# Nanobody variants against a Planctomycetota 8-oxo-dGTP diphosphatase

Target sequence: MTVHGAIAVVRRGGKILIAKRPAGKHLAGYWEFPGGAVEPGETAEEAVKRELREETGLEIEITGRADPIDWDYGHKQVHLDVFICEAPGTDEPRALGGEEVRWVSPAGLKEHEFPPANAALVRSLSAE

Starting nanobody, numbered sequentially rather than by an antibody scheme: QVQLVESGGGLVQAGGSLRLSCAASGRTFSKYTMGWFRQAPGKEREFVAAINRSGGSTYYADSVKGRFTISRDNAKNTVYLQMNSLKPEDTAVYYCAASSSPFLPIPPRYYEYWGQGTQVTVSS

The two are predicted to dock like this:
Amino acid sequence: MTVHGAIAVVRRGGKILIAKRPAGKHLAGYWEFPGGAVEPGETAEEAVKRELREETGLEIEITGRADPIDWDYGHKQVHLDVFICEAPGTDEPRALGGEEVRWVSPAGLKEHEFPPANAALVRSLSAE
Amino acid sequence: QVQLVESGGGLVQAGGSLRLSCAASGRTFSKYTMGWFRQAPGKEREFVAAINRSGGSTYYADSVKGRFTISRDNAKNTVYLQMNSLKPEDTAVYYCAASSSPFLPIPPRYYEYWGQGTQVTVSS
């Protein structure tokens, strides 16, 4: 079974938005990039914009693509489309779906623990 | 510090094919993400396709997906756009562009270097 998801690397003022996974969920305490599952009848682009609104209240502009993430959790496979985005407004993100959201510098990403599936993306972003 | 020159444009009947080439100057070609854009008269320049530095990842505008293929040959400092099943709506000046971004940028403002363009005209 392959789960199709979409995540956003949201930039504003040289910083990147990250979110803390909720307590009681798989990999609780880890950080992640906002996003979620692509729903039936929806493109990955539509999904990531919807998820950002639902989880943070932000409107985003998609400005690029990074390599997708394909990860094998054993009896389940995940395909994540990865979008590079800007949040052109000045409104502060809210943690509407979880514990915390945070703006971090690219260098600061390495101070946060991410699931192994995100390792290549985090390396690419922090090398910036 | 990159110069880009497009070639391969021309007149073709609908349903036909063309292959555009973009020759880049300099040994630093392999350090750039490359893109193709197009501009029809009276319209804004629009994204067509992009390819990462190694050629391992590509992205296409929905209007050309399945019909156009971007590729690159870093040994020849050249990027290509193979255009199949051409439609009159594909008529435009096609531009090659380069970006230092490690990702595949979509808006034209993220590309630092631009060619002069080559005209593609698709007749009905």
């Amino acid at each position: 079974m392959t789960v199709h998801g979409a995540i956003a690397v949201v930039r504003r003022g040289g910083k990147i938005l990250i979110a803390k996974r909720p307590a009681g969920k798989h990999l609780a305490g880890y950080w992640e990039f906002p996003g979620g599952a692509v729903e039936p009848g929806e493109t990955a682009e539509e999904a990531v914009k919807r998820e950002l609104r639902e989880e943070t209240g932000l409107e985003i502009e998609i400005t690029g693509r990074a390599d997708p993430i394909d990860w094998d959790y054993g009896h389940k496979q995940v395909h994540l489309d990865v979008f590079i985005c800007e949040a052109p407004g000045t409104d502060e993100p809210r943690a509407l779906g979880g514990e915390e959201v945070r703006w971090v510098s690219p260098a600061g990403l390495k101070e946060h623990e991410f699931p192994p599936a995100n390792a290549a993306l985090v390396r690419s972003l922090s090398a910036e | 510090q990159v110069q880009l020159v497009e070639s391969g444009g021309g007149l073709v009947q609908a349903g036909g094919s063309l292959r555009l080439s973009c020759a880049a100057s300099g040994r630093t070609f392999s350090k750039y993400t490359m893109g193709w854009f197009r501009q029809a008269p009276g319209k804004e320049r629009e994204f067509v396709a992009a390819i990462n530095r190694s050629g391992g990842s590509t992205y296409y505008a929905d209007s050309v997906k399945g019909r156009f293929t971007i590729s690159r040959d870093n040994a020849k400092n050249t990027v290509y756009l193979q255009m199949n099943s051409l439609k009159p709506e594909d008529t435009a000046v096609y531009y090659c562009a380069a970006s230092s971004s490690p990702f595949l940028p979509i808006p034209p403002r993220y590309y630092e270097y631009w060619g002069q363009g080559t005209q593609v005209t698709v007749s009905s």

All structures and binding outcomes here come from computation rather than experiment.

## Leu104Asp and Ile106Leu

Leu104Asp with Ile106Leu is predicted to bind far worse than the starting design, which remains the reference (the best design so far). In the reference, these CDR3 residues form backbone-to-backbone hydrogen bonds with the target's strand, Leu104 to Arg65 and Ile106 to Thr63. The variant cannot be placed reliably. Burying a charge beside this pairing may be costly, but either replacement could be responsible.

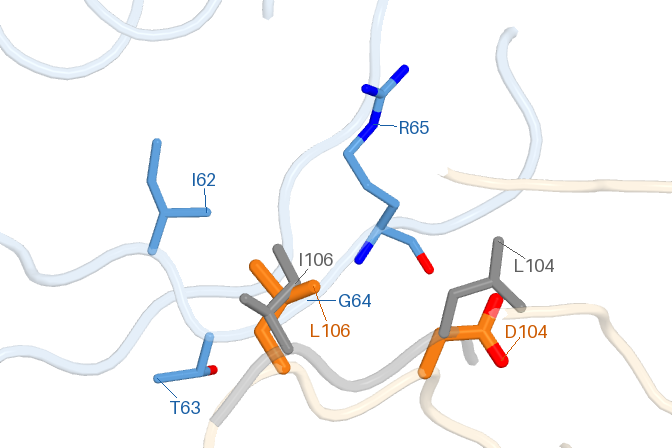
Leu104Asp and Ile106Leu overlaid on the earlier pose near target Ile62 through Arg65, with old side chains gray, new ones orange and target residues blue. In every panel, a dashed line is a polar contact in that particular model; the text counts only contacts that most of the models share.

## Leu104Met

The Leu104Met variant seems, in the model, to bind more strongly than the reference, and takes its place. Methionine keeps the backbone bond to the target's Arg65 and also rests against that residue. Its flexible, unbranched chain plausibly suits the hydrocarbon stem of arginine.

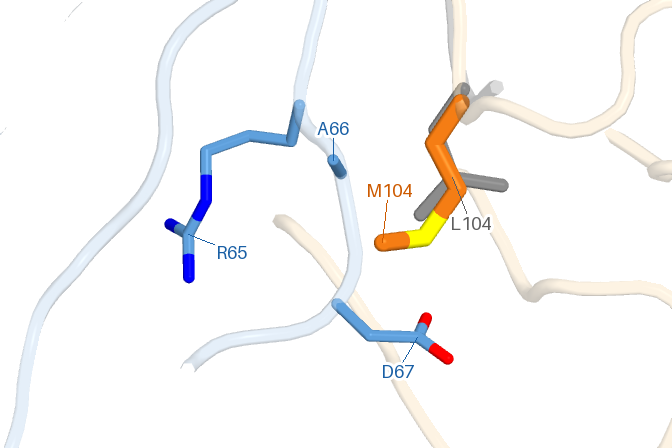
Leu104Met beside target Arg65, Ala66 and Asp67.

## Tyr110Trp

Introduce Tyr110Trp and there is no appreciable shift in predicted binding, so the reference stays. Tyr110 in CDR3 lies against the target's Thr63 and hydrogen-bonds to its Glu86, whereas tryptophan makes no lasting contact. Gains elsewhere may compensate: the binder's Thr58 backbone bonds to target Arg65, and its Ile106 meets target Ile62.

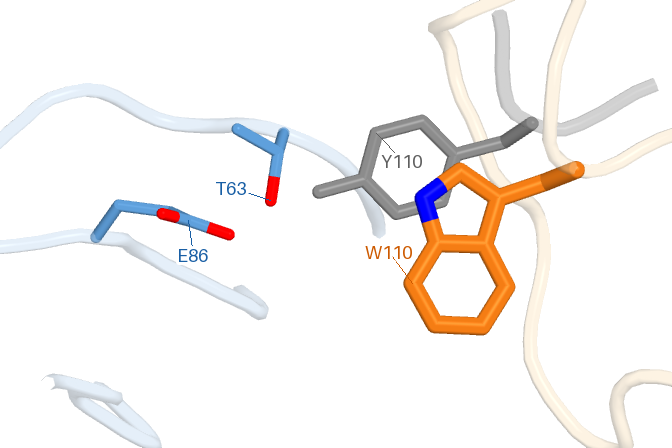
Tyr110Trp with target Thr63 and Glu86.

## Ser57Ile and Tyr110Arg

Ser57Ile with Tyr110Arg, compared with the reference, is predicted to reduce affinity sharply. In CDR2, isoleucine gives up serine's hydrogen bond to the target's Asp67 and leans on its Arg65, while Arg110 loses the tyrosine's contacts.

The pose shifts. The binder's Arg53 gains a salt bridge to target Asp67, but its Tyr59 loses a hydrogen bond to target Glu45, and neither Tyr59 nor Met104 still packs against target Arg65. These losses probably outweigh the gain.

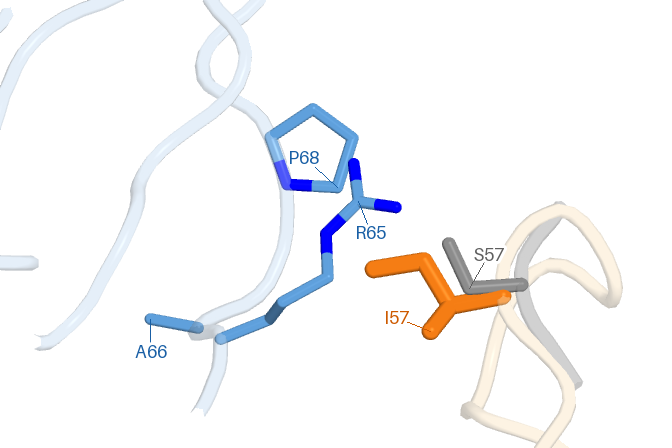
Ser57Ile near target Arg65, Ala66 and Pro68, with the old binder overlaid on the new pose.

## Phe103Tyr and Pro107Tyr

In this binder, Phe103Tyr with Pro107Tyr boosts predicted binding, and the variant becomes the reference. In CDR3, Tyr103 stays against the target's Ala66 and Ile84, exchanging Ser124 and Leu125 for Gly64. Tyr107 keeps proline's contact with target Thr63 and reaches Glu61, adding both packing and a hydrogen bond.

The binder's Ser57 switches its hydrogen bond from target Asp67 to Arg65, which the Thr58 backbone now bonds too, while Ile106 leaves target Gly64. Tyrosine's reach at 107 is an appealing explanation, though neither replacement is tested alone.

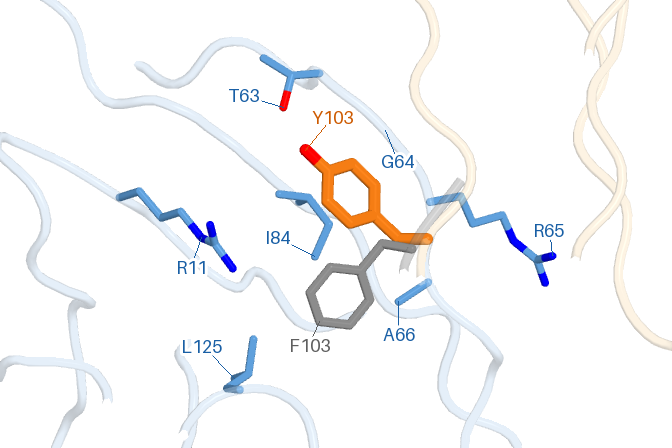
Phe103Tyr with surrounding target residues, including Gly64, Ala66, Ile84 and Leu125.

## Tyr103Phe and Met104Leu

For Tyr103Phe with Met104Leu, the computed call is far worse than the reference. Phe103 moves from the target's Gly64 back to Ser124 and Leu125, and the binder's Ser57 loses its bond to target Arg65. Leu104 retains methionine's contacts, including packing against Arg65, so that contact alone cannot explain methionine's earlier advantage. These modest changes do not fully account for so large a drop.

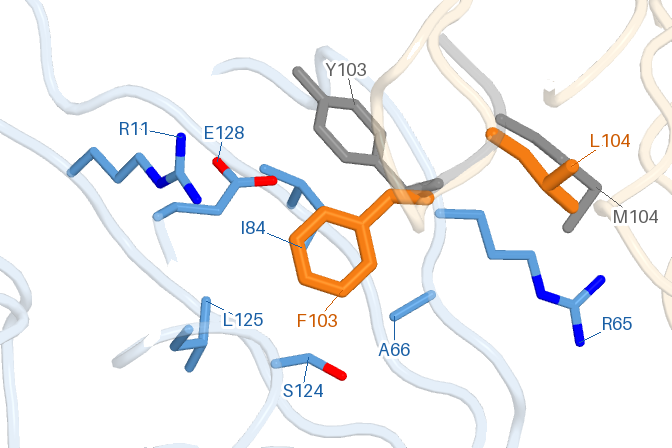
Tyr103Phe and Met104Leu near target Arg65, Ala66, Ile84, Ser124 and Leu125.

## Tyr59Trp and Tyr110Arg

Modelling suggests that the Tyr59Trp and Tyr110Arg variant binds far less strongly than the reference, with no dependable docking position. In the reference, Tyr59 of CDR2 hydrogen-bonds to the target's Glu45 and nestles against Glu45, Arg65 and Phe83, while Tyr110 only grazes the target. Tryptophan may fit this niche poorly, although Arg110 also appears in an earlier weak variant.

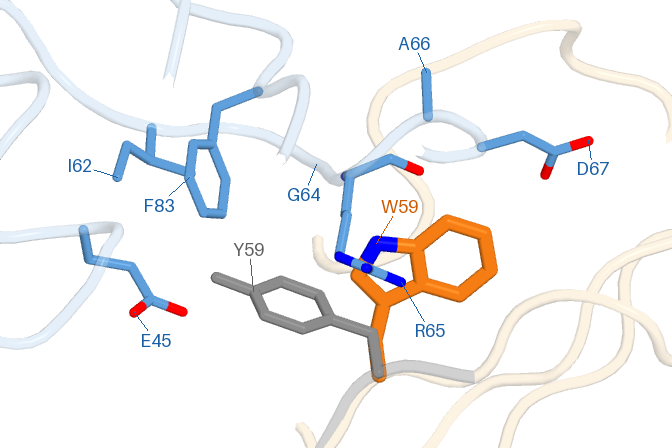
Tyr59Trp overlaid on the earlier pose near target Glu45, Arg65 and Phe83.

## Gly56Ser

Introduce Gly56Ser and predicted binding stays about level, leaving the reference unchanged. Neither residue makes lasting target contact from this CDR2 position, so the added hydroxyl apparently has little to offer.

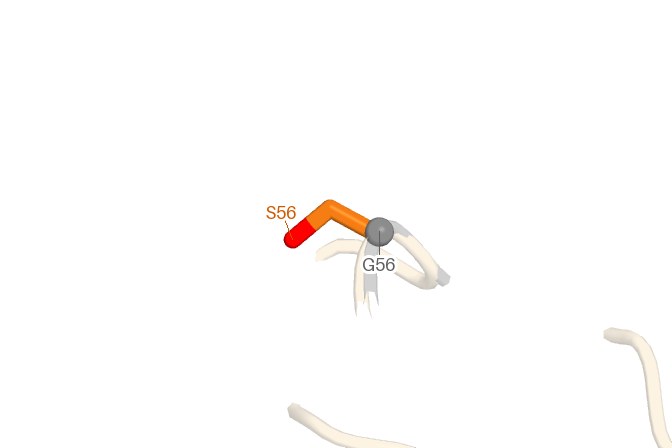
Gly56Ser, with no target residue close enough to draw.

## Tyr59Phe and Ile106Asp

Tyr59Phe with Ile106Asp is predicted to reduce affinity greatly relative to the reference, and the binding position becomes uncertain. Phenylalanine lacks the hydroxyl that bonds to the target's Glu45. Aspartate puts a charge where isoleucine covers the target's Thr63, beside a backbone hydrogen bond. Either change could be damaging.

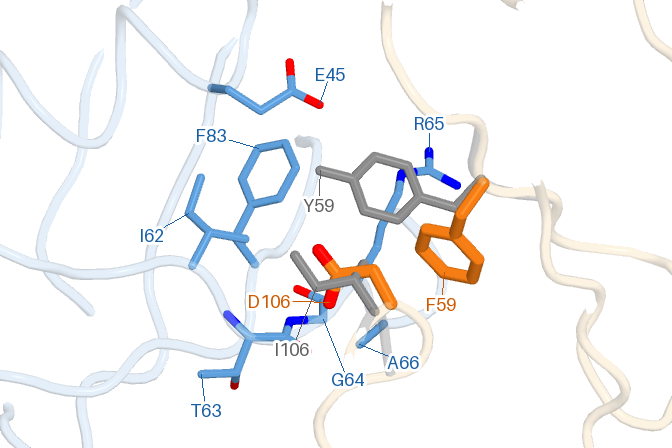
Tyr59Phe and Ile106Asp overlaid on the earlier pose near target Glu45, Thr63, Arg65 and Phe83.

## Tyr59Pro

In this binder, Tyr59Pro markedly reduces predicted binding. Proline still touches the target's Arg65 but loses Glu45 and Phe83. The neighbouring binder residues Ser57 and Thr58 also lose their bonds to Arg65, although Met104 gains contact with target Ala66. Proline probably both removes a useful side chain and disturbs the local backbone.

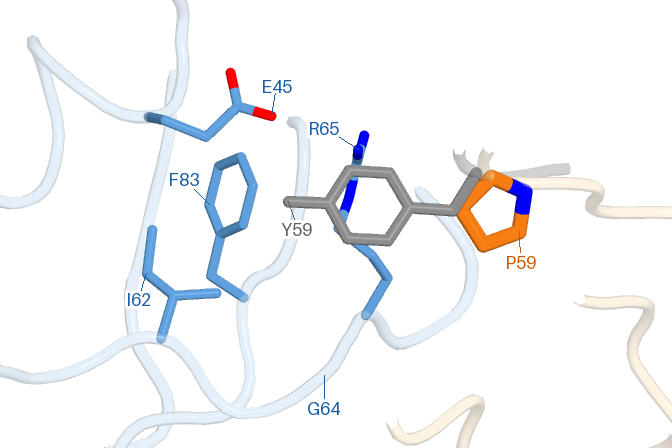
Tyr59Pro with target Glu45, Arg65 and Phe83.

## Tyr59Ser and Met104His

For Tyr59Ser with Met104His, the predicted call is far worse than the reference, and no trustworthy complex emerges. Serine has a hydroxyl but is probably too short to reach the target's Glu45 or cover its Phe83. Histidine puts a polar ring where methionine lies along target Arg65. Their effects cannot be separated.

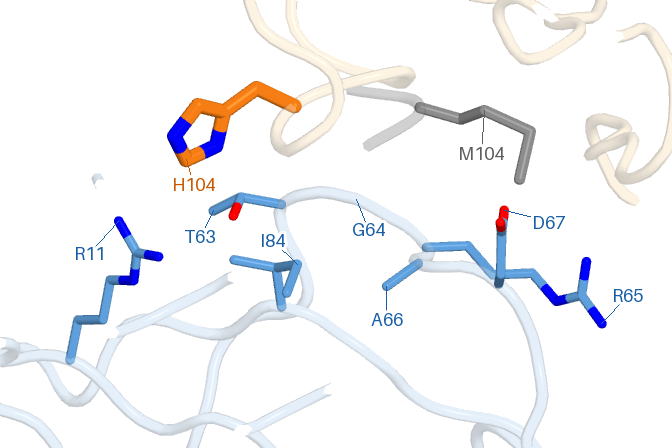
Met104His overlaid on the earlier pose near target Gly64, Arg65, Ala66 and Asp67.

## Lys31Arg and Pro105Tyr

The Lys31Arg and Pro105Tyr variant appears in the prediction to bind far more strongly, and becomes the reference. In CDR3, Pro105 only brushes the target's Thr63 and Gly64, whereas Tyr105 sits against Thr63 and Ile84 and hydrogen-bonds to Arg11. The binder's Tyr103 leaves target Gly64, bonds to Ser124 and regains Leu125, while its Tyr59 now meets Gly64.

Position 31 in CDR1 makes no lasting contact with either side chain. The contacts therefore point toward Tyr105 filling underused space, though no variant isolates it.

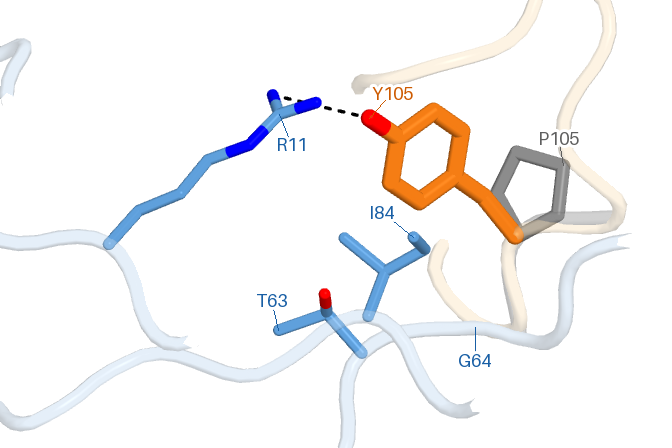
Pro105Tyr with target Arg11, Thr63, Gly64 and Ile84.

## Met104Asp and Arg109Asn

Introduce Met104Asp with Arg109Asn and the result is a steep decline in predicted binding, with no reliable placement. Arg109 in CDR3 only skims the target's Thr63 in the reference, so suspicion falls more on position 104. Aspartate might be expected to attract target Arg65, but this position seems to favor nonpolar packing. Both Asp104 variants carry a second replacement, so this remains an inference.

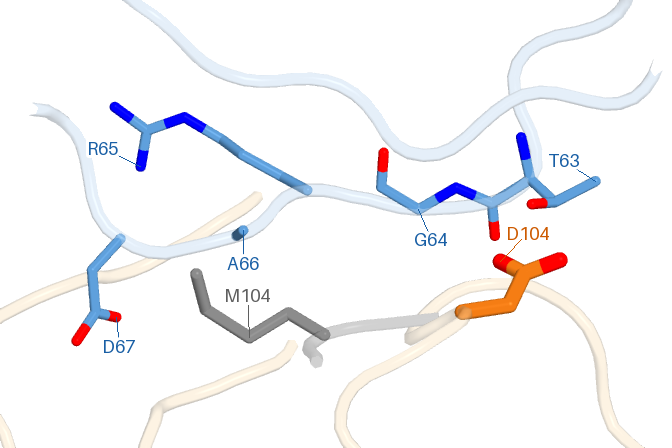
Met104Asp overlaid on the earlier pose near target Thr63 through Asp67.

## Met104Leu and Tyr105Pro

Met104Leu with Tyr105Pro, compared with the reference, is predicted to reduce affinity greatly. Leucine again keeps methionine's contacts. Proline gives up the bond to the target's Arg11 and the packing against its Ile84, and the binder's Tyr59 loses target Gly64. With Arg31 still present, this supports a role for Tyr105, though leucine may share in the loss.

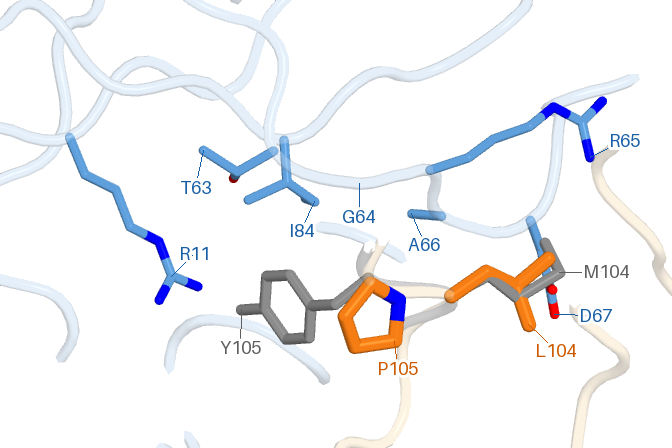
Met104Leu and Tyr105Pro near target Arg11, Thr63, Arg65 and Ile84.

## Thr58Tyr

In this binder, Thr58Tyr does not noticeably alter predicted binding and is not carried forward. This CDR2 position bonds to the target's Arg65 through its backbone, which tyrosine does equally well.

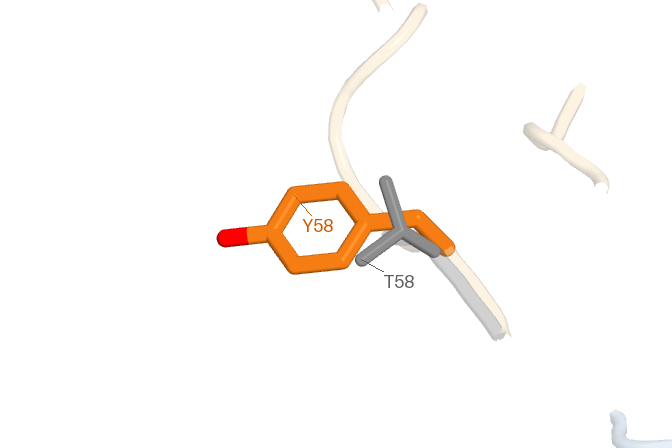
Thr58Tyr, with no target residue close enough to draw.

## Tyr59Lys

For Tyr59Lys, the computed call is far worse than the reference. Lysine forms a salt bridge with the target's Glu45 and still lies against Arg65, but loses Gly64 and Phe83. Pairing charges apparently cannot make up for the broad packing of the ring.

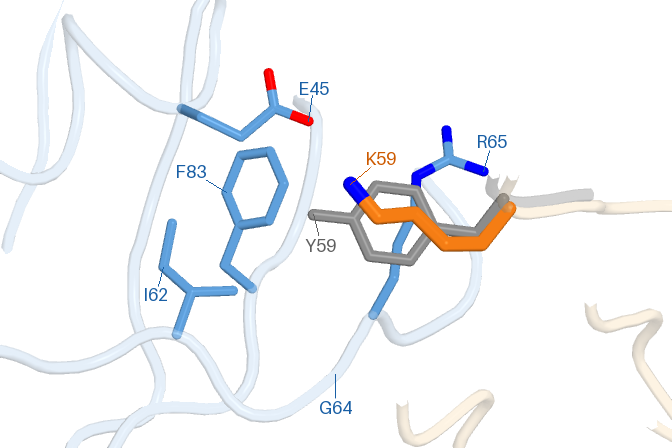
Tyr59Lys with target Glu45, Gly64, Arg65 and Phe83.

## What this target wants from a binder

The best design carries Lys31Arg, Phe103Tyr, Leu104Met, Pro105Tyr and Pro107Tyr. It is predicted to bind far better than the start, with a confidently modelled interface.

Final sequence: QVQLVESGGGLVQAGGSLRLSCAASGRTFSRYTMGWFRQAPGKEREFVAAINRSGGSTYYADSVKGRFTISRDNAKNTVYLQMNSLKPEDTAVYYCAASSSPYMYIYPRYYEYWGQGTQVTVSS

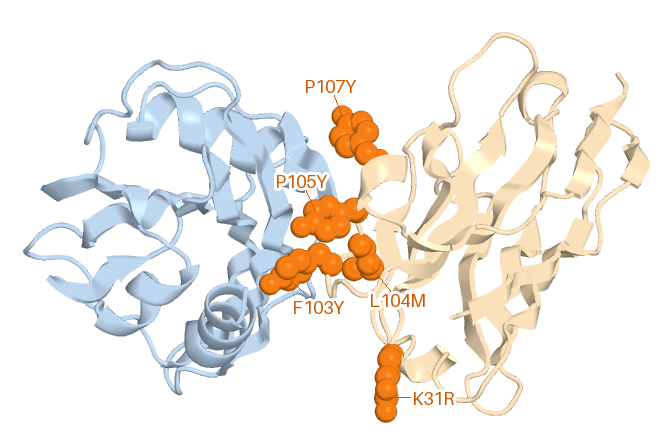
The final complex, with the target pale blue, the binder pale orange and side chains that differ from the start as orange spheres.

The predictions favor a CDR3 that pairs its backbone with the target's strand at Thr63 and Arg65, using nonpolar Ile106 and Met104. Around these, they favor tyrosines that both pack and hydrogen-bond. The binder's Tyr103 covers target Ala66, Ile84 and Leu125 and bonds to Ser124. Tyr105 covers target Thr63 and Ile84 and bonds to Arg11, and Tyr107 engages target Glu61 and Thr63.

In CDR2, the predictions favor keeping Tyr59, which bonds to target Glu45 and covers Gly64, Arg65 and Phe83. Every variant that replaces it fares far worse. Nearby, the binder's Ser57 and Thr58 backbone bond to target Arg65, and its Asn52 to target Asp67.

Binder positions 56, 58 and 110 each tolerate a replacement without clear gain. The predictions argue against proline or lysine at 59 and, on evidence from paired replacements only, against aspartate at 104 or 106, histidine at 104 and arginine at 110.